Side-chain changes in a minibinder designed against shikimate kinase

The starting design is a minibinder of 92 residues, modelled with three strands and a helix lying against shikimate kinase from Gemmatimonadota. Every structure and outcome described here reflects how a prediction model sees the interface, and none comes from experiment.

Target sequence: MIPAPERIVLVGLSGAGKSTVGPLVCAQLDAAGEHDWGFVDLDAEIEAKAGRTIPEIFARQGEAAFRKLERAVSREVAASGRIVVATGGGWIELKDAVAEMLHRSIAVYLQVSPEVAAARISAQGGGRPLVGGPNPLEKLRELLARRERLYLQSQHTVSVDSMSPDEVASYIVALATGRTRN

Starting design: MSREELRERLERRLREIEEEVKRDVEREARRLGIRGVEVSVRAYLNSSGEIFIFVKLRSRRKGRTGIHYFFLDRDRRRLRRRLRRFAEALSR

Structure prediction before any mutation:
Amino acid sequence: MIPAPERIVLVGLSGAGKSTVGPLVCAQLDAAGEHDWGFVDLDAEIEAKAGRTIPEIFARQGEAAFRKLERAVSREVAASGRIVVATGGGWIELKDAVAEMLHRSIAVYLQVSPEVAAARISAQGGGRPLVGGPNPLEKLRELLARRERLYLQSQHTVSVDSMSPDEVASYIVALATGRTRN
Amino acid sequence: MSREELRERLERRLREIEEEVKRDVEREARRLGIRGVEVSVRAYLNSSGEIFIFVKLRSRRKGRTGIHYFFLDRDRRRLRRRLRRFAEALSR
Repeated sequence: MIPAPERIVLVGLSGAGKSTVGPLVCAQLDAAGEHDWGFVDLDAEIEAKAGRTIPEIFARQGEAAFRKLERAVSREVAASGRIVVATGGGWIELKDAVAEMLHRSIAVYLQVSPEVAAARISAQGGGRPLVGGPNPLEKLRELLARRERLYLQSQHTVSVDSMSPDEVASYIVALATGRTRN
Repeated sequence: MSREELRERLERRLREIEEEVKRDVEREARRLGIRGVEVSVRAYLNSSGEIFIFVKLRSRRKGRTGIHYFFLDRDRRRLRRRLRRFAEALSR
């Protein structure tokens, strides 16, 4: 018997749509009769725990302090079941936190091109310290080059450049329930 | 109105909804006699204009950590059921 996953974990660059897709996954699971699922955005939880925005954490306490909070929040969420988790783009580099979170989880890499990611981040008005500044596209290319091998260790990859958020969510729901259309 | 002003206005509306729902959940917990629970609420807007609401319940009790995240629709029976399940988990 293969038990249902305890978590659905979304990874990928900032701008991949993780926080847009995650709530849709939960809503679609609910419509399909899976009523026990929740959603958490790790970055939002970090801000709530810190009482500051992520840019403020970086400016006042530095990246190391942010990563310490990220680990702590990640561990707290990893103890939860039936939850869709949107992770920050750099979370995948925290090997201990990743291993703990992915136990009994489905990991899904939302693969976005840096060009699409940059456009989405610009429309959102910033707020991502590692991709802020005058050249977000070049920074996103750099981050992808460093991180993509880690993202690709996920059980599933979905190329999202040409998919609507609802289409991405439907695909993820099919993975989680073992129900594929084909 | 600029796109930035519209976005800020919309975000303010979502925060207002979050506070309203938080108060509703807290009121329902009180009606059920559930104590020692911290409630957080987040609202998300999709591209079709639908608002999705997620609730986080956290125990304030020493040594008993219970955190439940759930999707909240308009069905109050599911809200009561989730609050009772959370309270029962804390009693163990």

At the centre, the binder's Tyr44, Phe52 and Phe54 cover a largely nonpolar target patch made of Pro23, Leu24, Cys26, Ala27, Gly38 and Phe39. On the binder's third strand, Tyr69 rests against target Val40, Ser80 and Ile83, and Phe71 pairs its backbone with that of target Trp37. Around this centre, the binder's Arg42, Lys56, Arg58, Arg78, Arg82 and Arg85 form salt bridges with the target's acidic Asp30, Asp36, Glu45 and Glu76. Each variant changes the binder that is the running best and is compared with it.

1. The first variant changes phenylalanine 52 to leucine on the second strand, where the ring lies against target Leu24 and Ala27. The change is predicted to strengthen binding and is carried forward. Leu52 meets target Pro23 and Ala27, while binder Asn46 now reaches target Leu24. The smaller, branched side chain may fit this helical surface more comfortably.

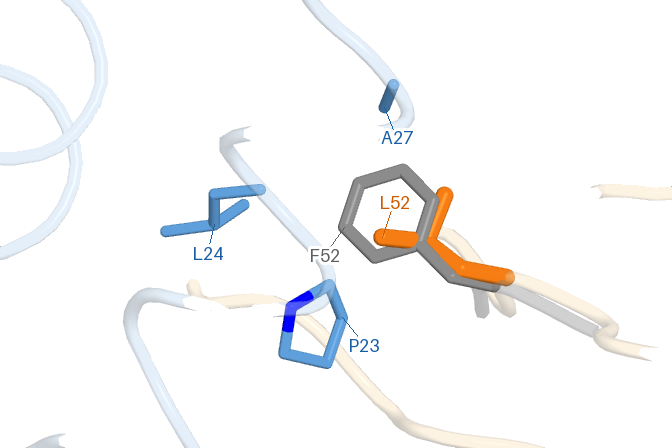
Phenylalanine 52 to leucine, with the old side chain in gray, the new one in orange, and target Pro23, Leu24 and Ala27 in blue. Here and below, any dashes link polar atoms that lie close in one sampled model; some don't hold up in repeat predictions, and the text doesn't count them.

2. Phenylalanine 71 to tyrosine comes with alanine 89 to glutamate. Phe71 touches target Ala27 and Asp30 besides bonding to Trp37, whereas Ala89, on the binder's second helix, has no lasting contact. The calculation favors the pair, which enters the running best. Tyr71 keeps the same partners, Glu89 stays free of the target, and binder Ser47 gains a hydrogen bond to target Asp166. A more polar ring may suit the edge of the patch, but the two effects cannot be separated.

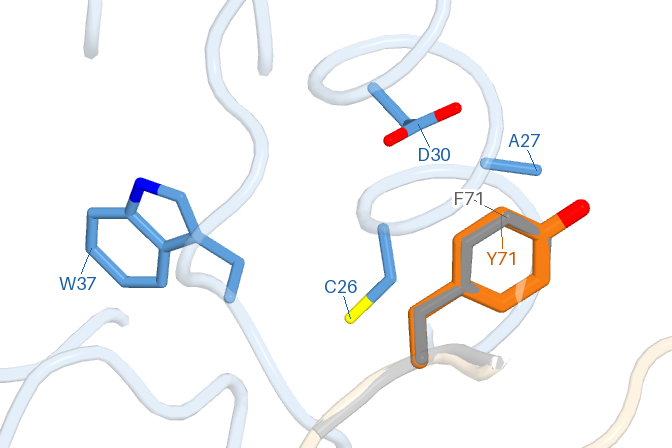
Phenylalanine 71 to tyrosine, beside target Cys26, Ala27, Asp30 and Trp37.

3. Serine 91 to alanine alters a residue at the end of the second helix that does not engage the target. The variant is strongly disfavored by the calculation and is dropped. Ala91 is equally uninvolved, yet binder Arg42 loses its hold on target Ala44, and binder Leu52 loses a contact with target Leu24. The contacts do not explain how this change acts at a distance.

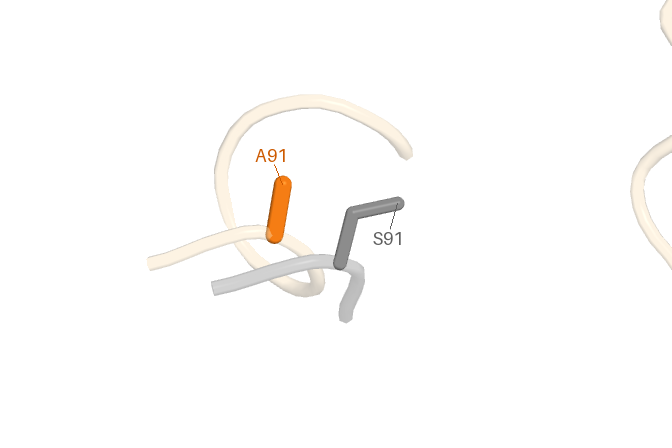
Serine 91 to alanine, with the earlier binder superimposed on the variant's pose.

4. This variant combines tyrosine 44 to tryptophan, lysine 56 to asparagine and tyrosine 69 to valine, one on each strand. Tyr44 covers target Pro23 and Phe39, Lys56 pairs with target Glu45, and Tyr69 meets target Val40, Ser80 and Ile83. Together the changes are predicted to destabilize the complex greatly, and none is kept. The binder can no longer be placed reliably. Crowding at position 44, lost charge at 56 or lost packing at 69 could each contribute.

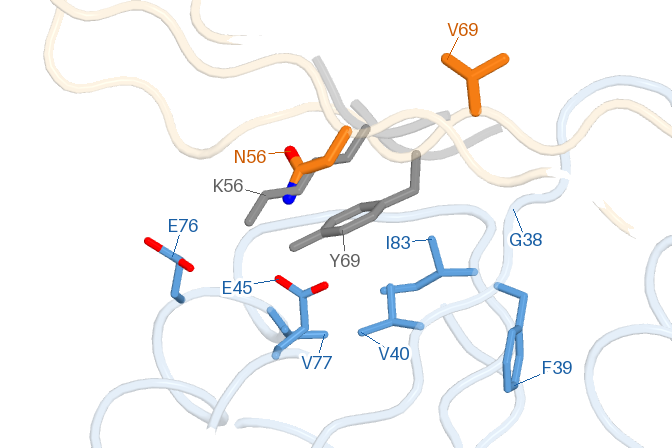
Tyrosine 69 to valine and lysine 56 to asparagine, overlaid on the earlier pose near target Val40, Glu45 and Ile83.

5. Arginine 64 to asparagine removes a third-strand charge that has no regular target partner. Predicted binding is essentially unchanged, so the running best stands. Asn64 finds no partner either. The hydrogen bond from binder Ser47 to target Asp166 disappears, which suggests that it contributes little.

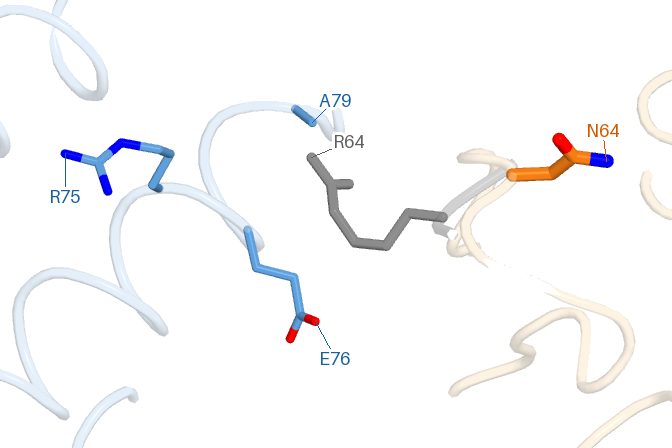
Arginine 64 to asparagine, with target Arg75, Glu76 and Ala79.

6. On the second helix, arginine 76 to lysine preserves the charge of a residue outside the interface. The change is expected to reduce affinity and is set aside. Lys76 also makes no sustained contact, so the interface offers no explanation. Arginine may support the binder's own helix better.

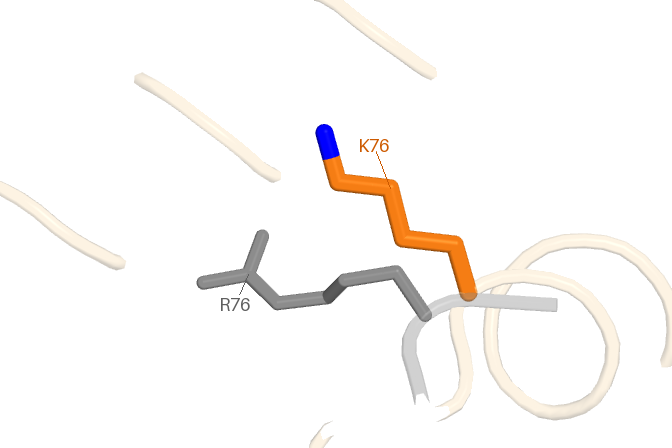
Arginine 76 to lysine, with no target residue near enough to show.

7. Arginine 42 to alanine, arginine 64 to valine and phenylalanine 70 to arginine are made together. Arg42, on the first strand, lies against target Ala44 and hydrogen-bonds to its backbone. On the third strand, Arg64 is unengaged and Phe70 grazes target Trp37 and Gly38. The variant is far inferior by the score and is discarded. No dependable binding arrangement emerges. Removing the Arg42 contacts is a plausible cause, though either third-strand change could also disturb the sheet.

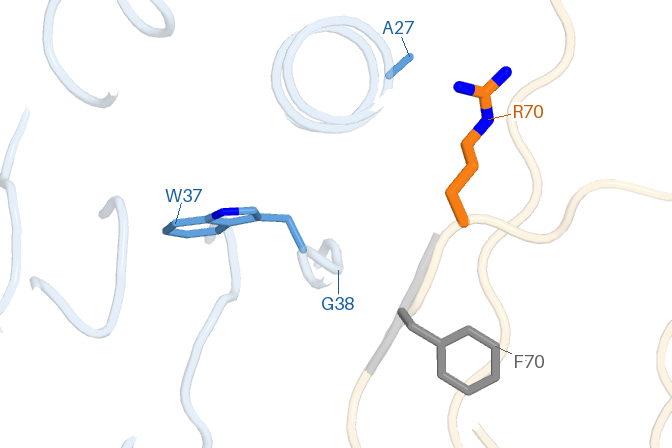
Phenylalanine 70 to arginine, overlaid on the earlier pose near target Ala27, Trp37 and Gly38.

8. Phenylalanine 54 to methionine replaces the second-strand ring that sits on target Pro23, Cys26, Gly38 and Phe39. This is predicted to weaken binding sharply, and Phe54 stays. The position of the binder becomes uncertain. Because methionine is also hydrophobic, the result suggests that the patch needs the breadth and rigidity of a flat ring.

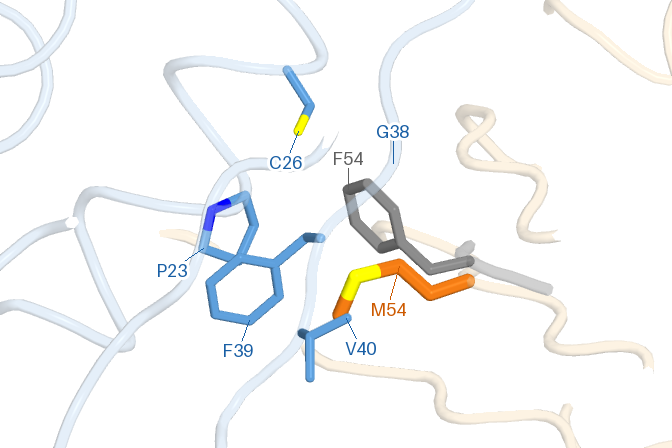
Phenylalanine 54 to methionine, overlaid on the earlier pose among target Pro23, Cys26, Gly38, Phe39 and Val40.

9. Isoleucine 53 to proline, in the second strand, is paired with leucine 72 to tyrosine, in a loop. Neither original residue holds a target contact. The calculation disfavors the variant, and it is not retained. The new residues also remain clear of the target, but binder Leu52 parts from target Leu24, and binder Arg58 from target Glu76. Proline lacks a backbone amide hydrogen and may distort the strand that carries both binder residues.

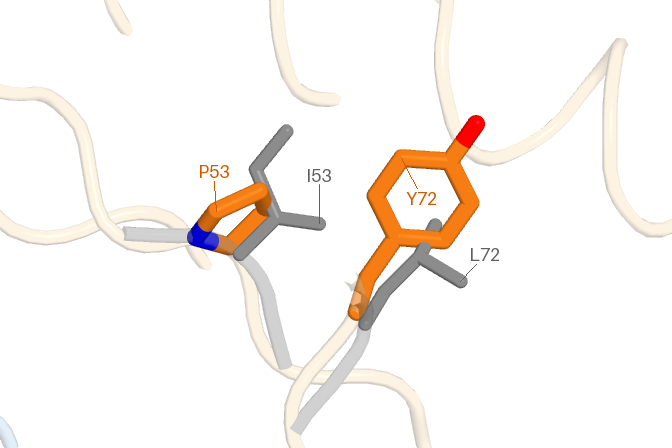
Isoleucine 53 to proline and leucine 72 to tyrosine, with no target residue in range.

10. Leucine 72 to tyrosine returns, now with glycine 66 to histidine in the third strand and aspartate 73 to valine in the loop. None of the three has a persistent contact in the running best, although Asp73 lies near target Asp30 in the starting design. The combination is expected to enhance affinity and becomes the running best. Val73 brushes target Asp30, the binder's His66 and Tyr72 find no partners, and its Ser47 releases target Asp166. Removing a negative charge near an acidic surface may help, but no variant isolates that effect.

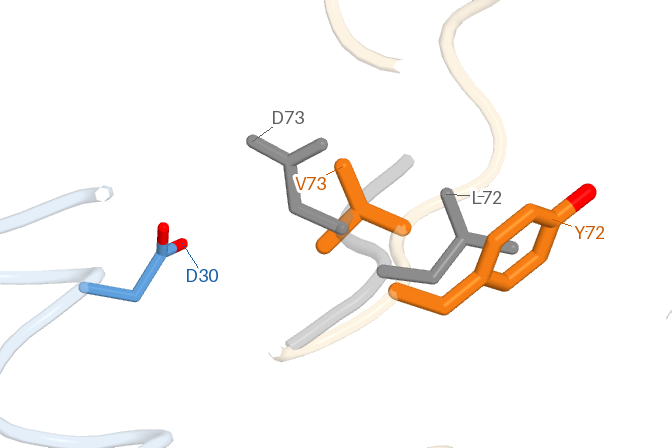
Aspartate 73 to valine and leucine 72 to tyrosine, with target Asp30.

11. Arginine 7 to methionine accompanies tyrosine 69 to proline and tyrosine 71 to lysine. Arg7, on the first helix, only skims target Ala123; Tyr69 covers target Val40, Ser80 and Ile83; and Tyr71 contacts target Ala27, Asp30 and Trp37. The complex is predicted to be much less stable, so the running best is unchanged. Met7 has no partner, Pro69 loses target Ser80, and Lys71 keeps the old contacts while adding a salt bridge to target Asp30. Binder Ser47 regains target Asp166, but binder Arg42 leaves target Ala44 and Glu45. A strand proline and the loss of two rings may shift how the sheet sits.

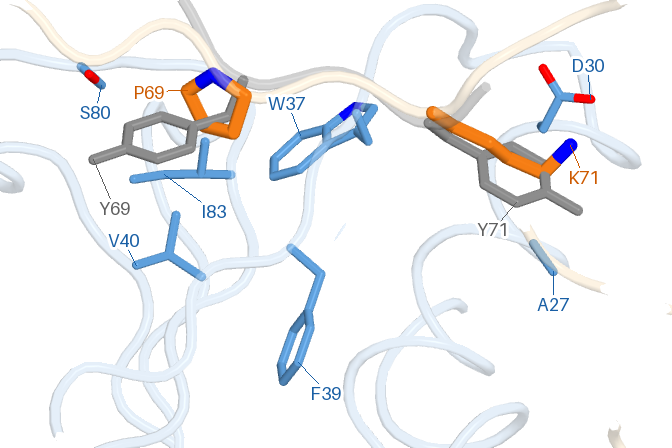
Tyrosine 69 to proline and tyrosine 71 to lysine, near target Ala27, Asp30, Trp37, Val40, Ser80 and Ile83.

12. Phenylalanine 54 to leucine is combined with arginine 78 to asparagine. Phe54 occupies the central patch, while Arg78, on the second helix, pairs with target Asp30 and leans on His35. The calculation heavily disfavors this variant, and both changes are dropped. The prediction settles on no trustworthy placement. As with methionine, a need for the ring at position 54 would fit, although the missing salt bridge may share the responsibility.

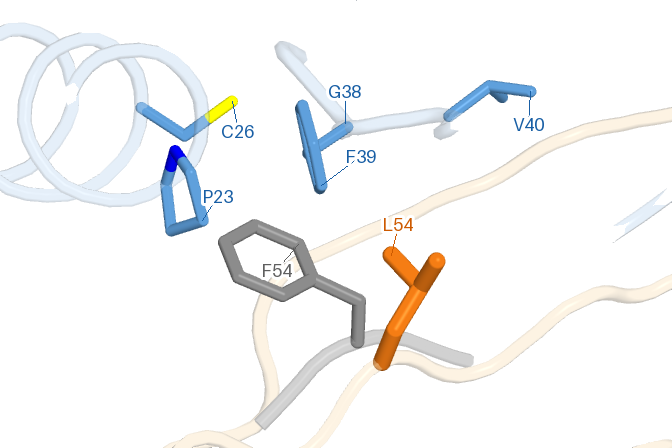
Phenylalanine 54 to leucine, with target Pro23, Cys26, Gly38, Phe39 and Val40.

13. Arginine 7 to histidine changes only the residue that lightly touches target Ala123. The variant is about level by the score and is not adopted. His7 has no regular contact, so the original touch appears dispensable.

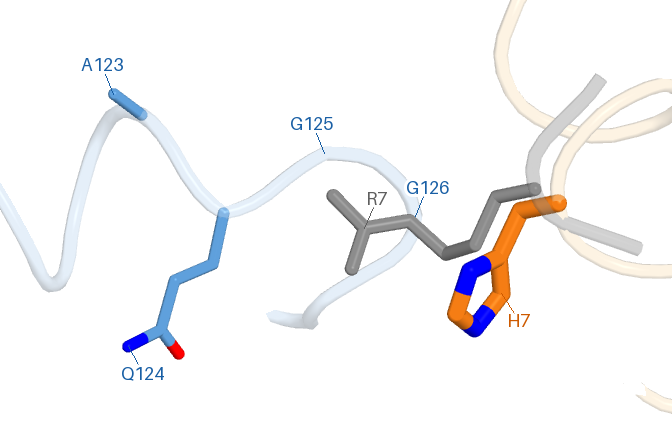
Arginine 7 to histidine, with target Ala123, Gln124, Gly125 and Gly126.

14. Valine 73 to lysine puts a positive charge at the loop position that just reaches target Asp30. Binding is predicted to weaken greatly, and Val73 is retained. Lys73 does form a salt bridge with that aspartate, and binder Ser47 again bonds to target Asp166, but binder Arg42 loses target Ala44 and Glu45. The new pairing may draw the binder away from a better overall position.

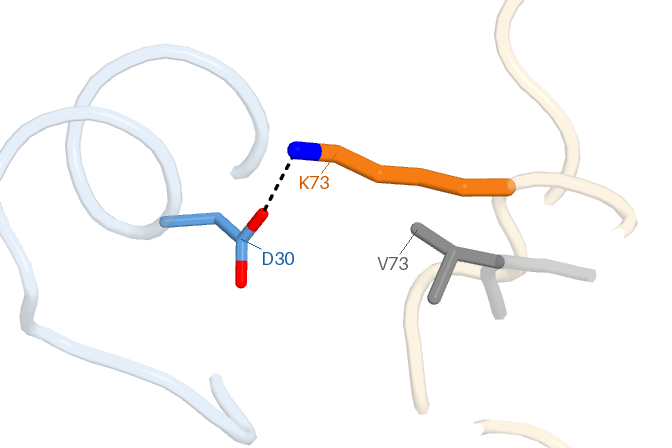
Valine 73 to lysine, beside target Asp30.

15. Three arginines change at once: arginine 7 to leucine, arginine 42 to threonine and arginine 78 to asparagine. Arg7 grazes target Ala123, Arg42 holds target Ala44 and Glu45, and Arg78 holds target Asp30 and His35. The variant is expected to reduce affinity severely and is rejected. None of the replacements keeps a target contact. Since position 7 tolerates histidine, the losses at positions 42 and 78 are the likelier causes, in unknown proportion.

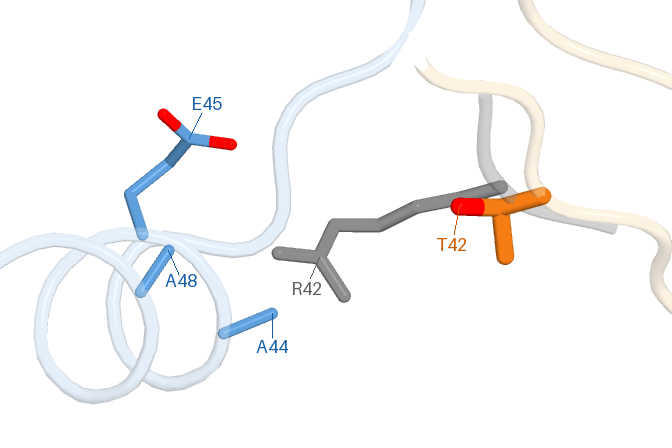
Arginine 42 to threonine, with target Ala44, Glu45 and Ala48.

16. Glutamate 19 to arginine, on the first helix, joins leucine 45 to alanine and asparagine 46 to alanine, on the first strand. Of these, only Asn46 rests on the target, at Leu24. The calculation shows no clear preference, and the running best stands. Ala46 retains a faint contact with that leucine, while positions 19 and 45 remain unengaged. The packing of Asn46 seems to matter little, unless the changes offset one another.

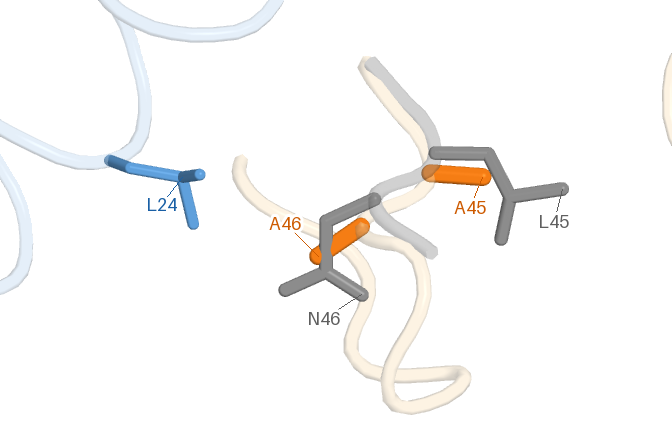
Asparagine 46 to alanine and leucine 45 to alanine, with target Leu24.

The best design overall is variant 10, which is far superior to the start by the score and has a confidently predicted interface. It carries phenylalanine 52 to leucine, glycine 66 to histidine, phenylalanine 71 to tyrosine, leucine 72 to tyrosine, aspartate 73 to valine and alanine 89 to glutamate.

Final design: MSREELRERLERRLREIEEEVKRDVEREARRLGIRGVEVSVRAYLNSSGEILIFVKLRSRRKGRTHIHYFYYVRDRRRLRRRLRRFAEELSR

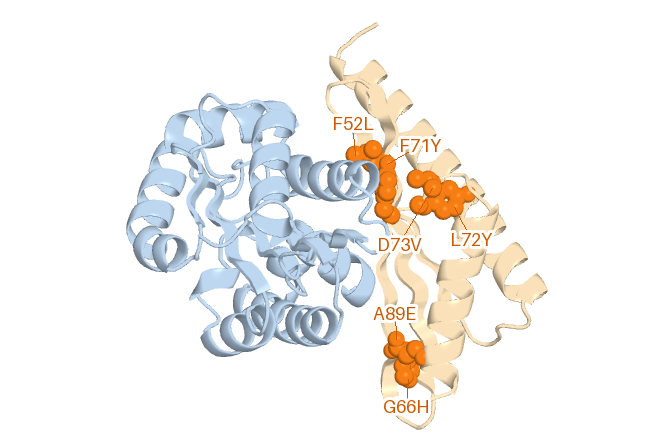
The final complex, with the target in pale blue, the binder in pale orange and the side chains that differ from the start as orange spheres.

Against this target, the predictions favor a binder sheet with a hydrophobic centre and a positively charged rim. The clearest preferences are for the ring of Phe54 over target Pro23, Cys26, Gly38 and Phe39, and for leucine rather than phenylalanine at position 52. The binder's Tyr44, Tyr69 and Tyr71 complete the packing, with the backbone of Tyr71 bonded to target Trp37, though these positions are changed only in combination with others. At the rim, the favored design presents long basic side chains: Arg42 and Lys56 to target Glu45, Arg78 to target Asp30, and Arg85 to target Asp36. Every variant that replaces Arg42 or separates it from target Ala44 fares much worse.

The predictions argue against proline in the strands, shortening the basic residues at the interface, and lysine at position 73, where neutral valine does better. An added salt bridge to target Asp30 does not compensate when contacts elsewhere are lost. Even conservative changes away from the interface, as at the binder's Arg76 and Ser91, can carry a predicted cost.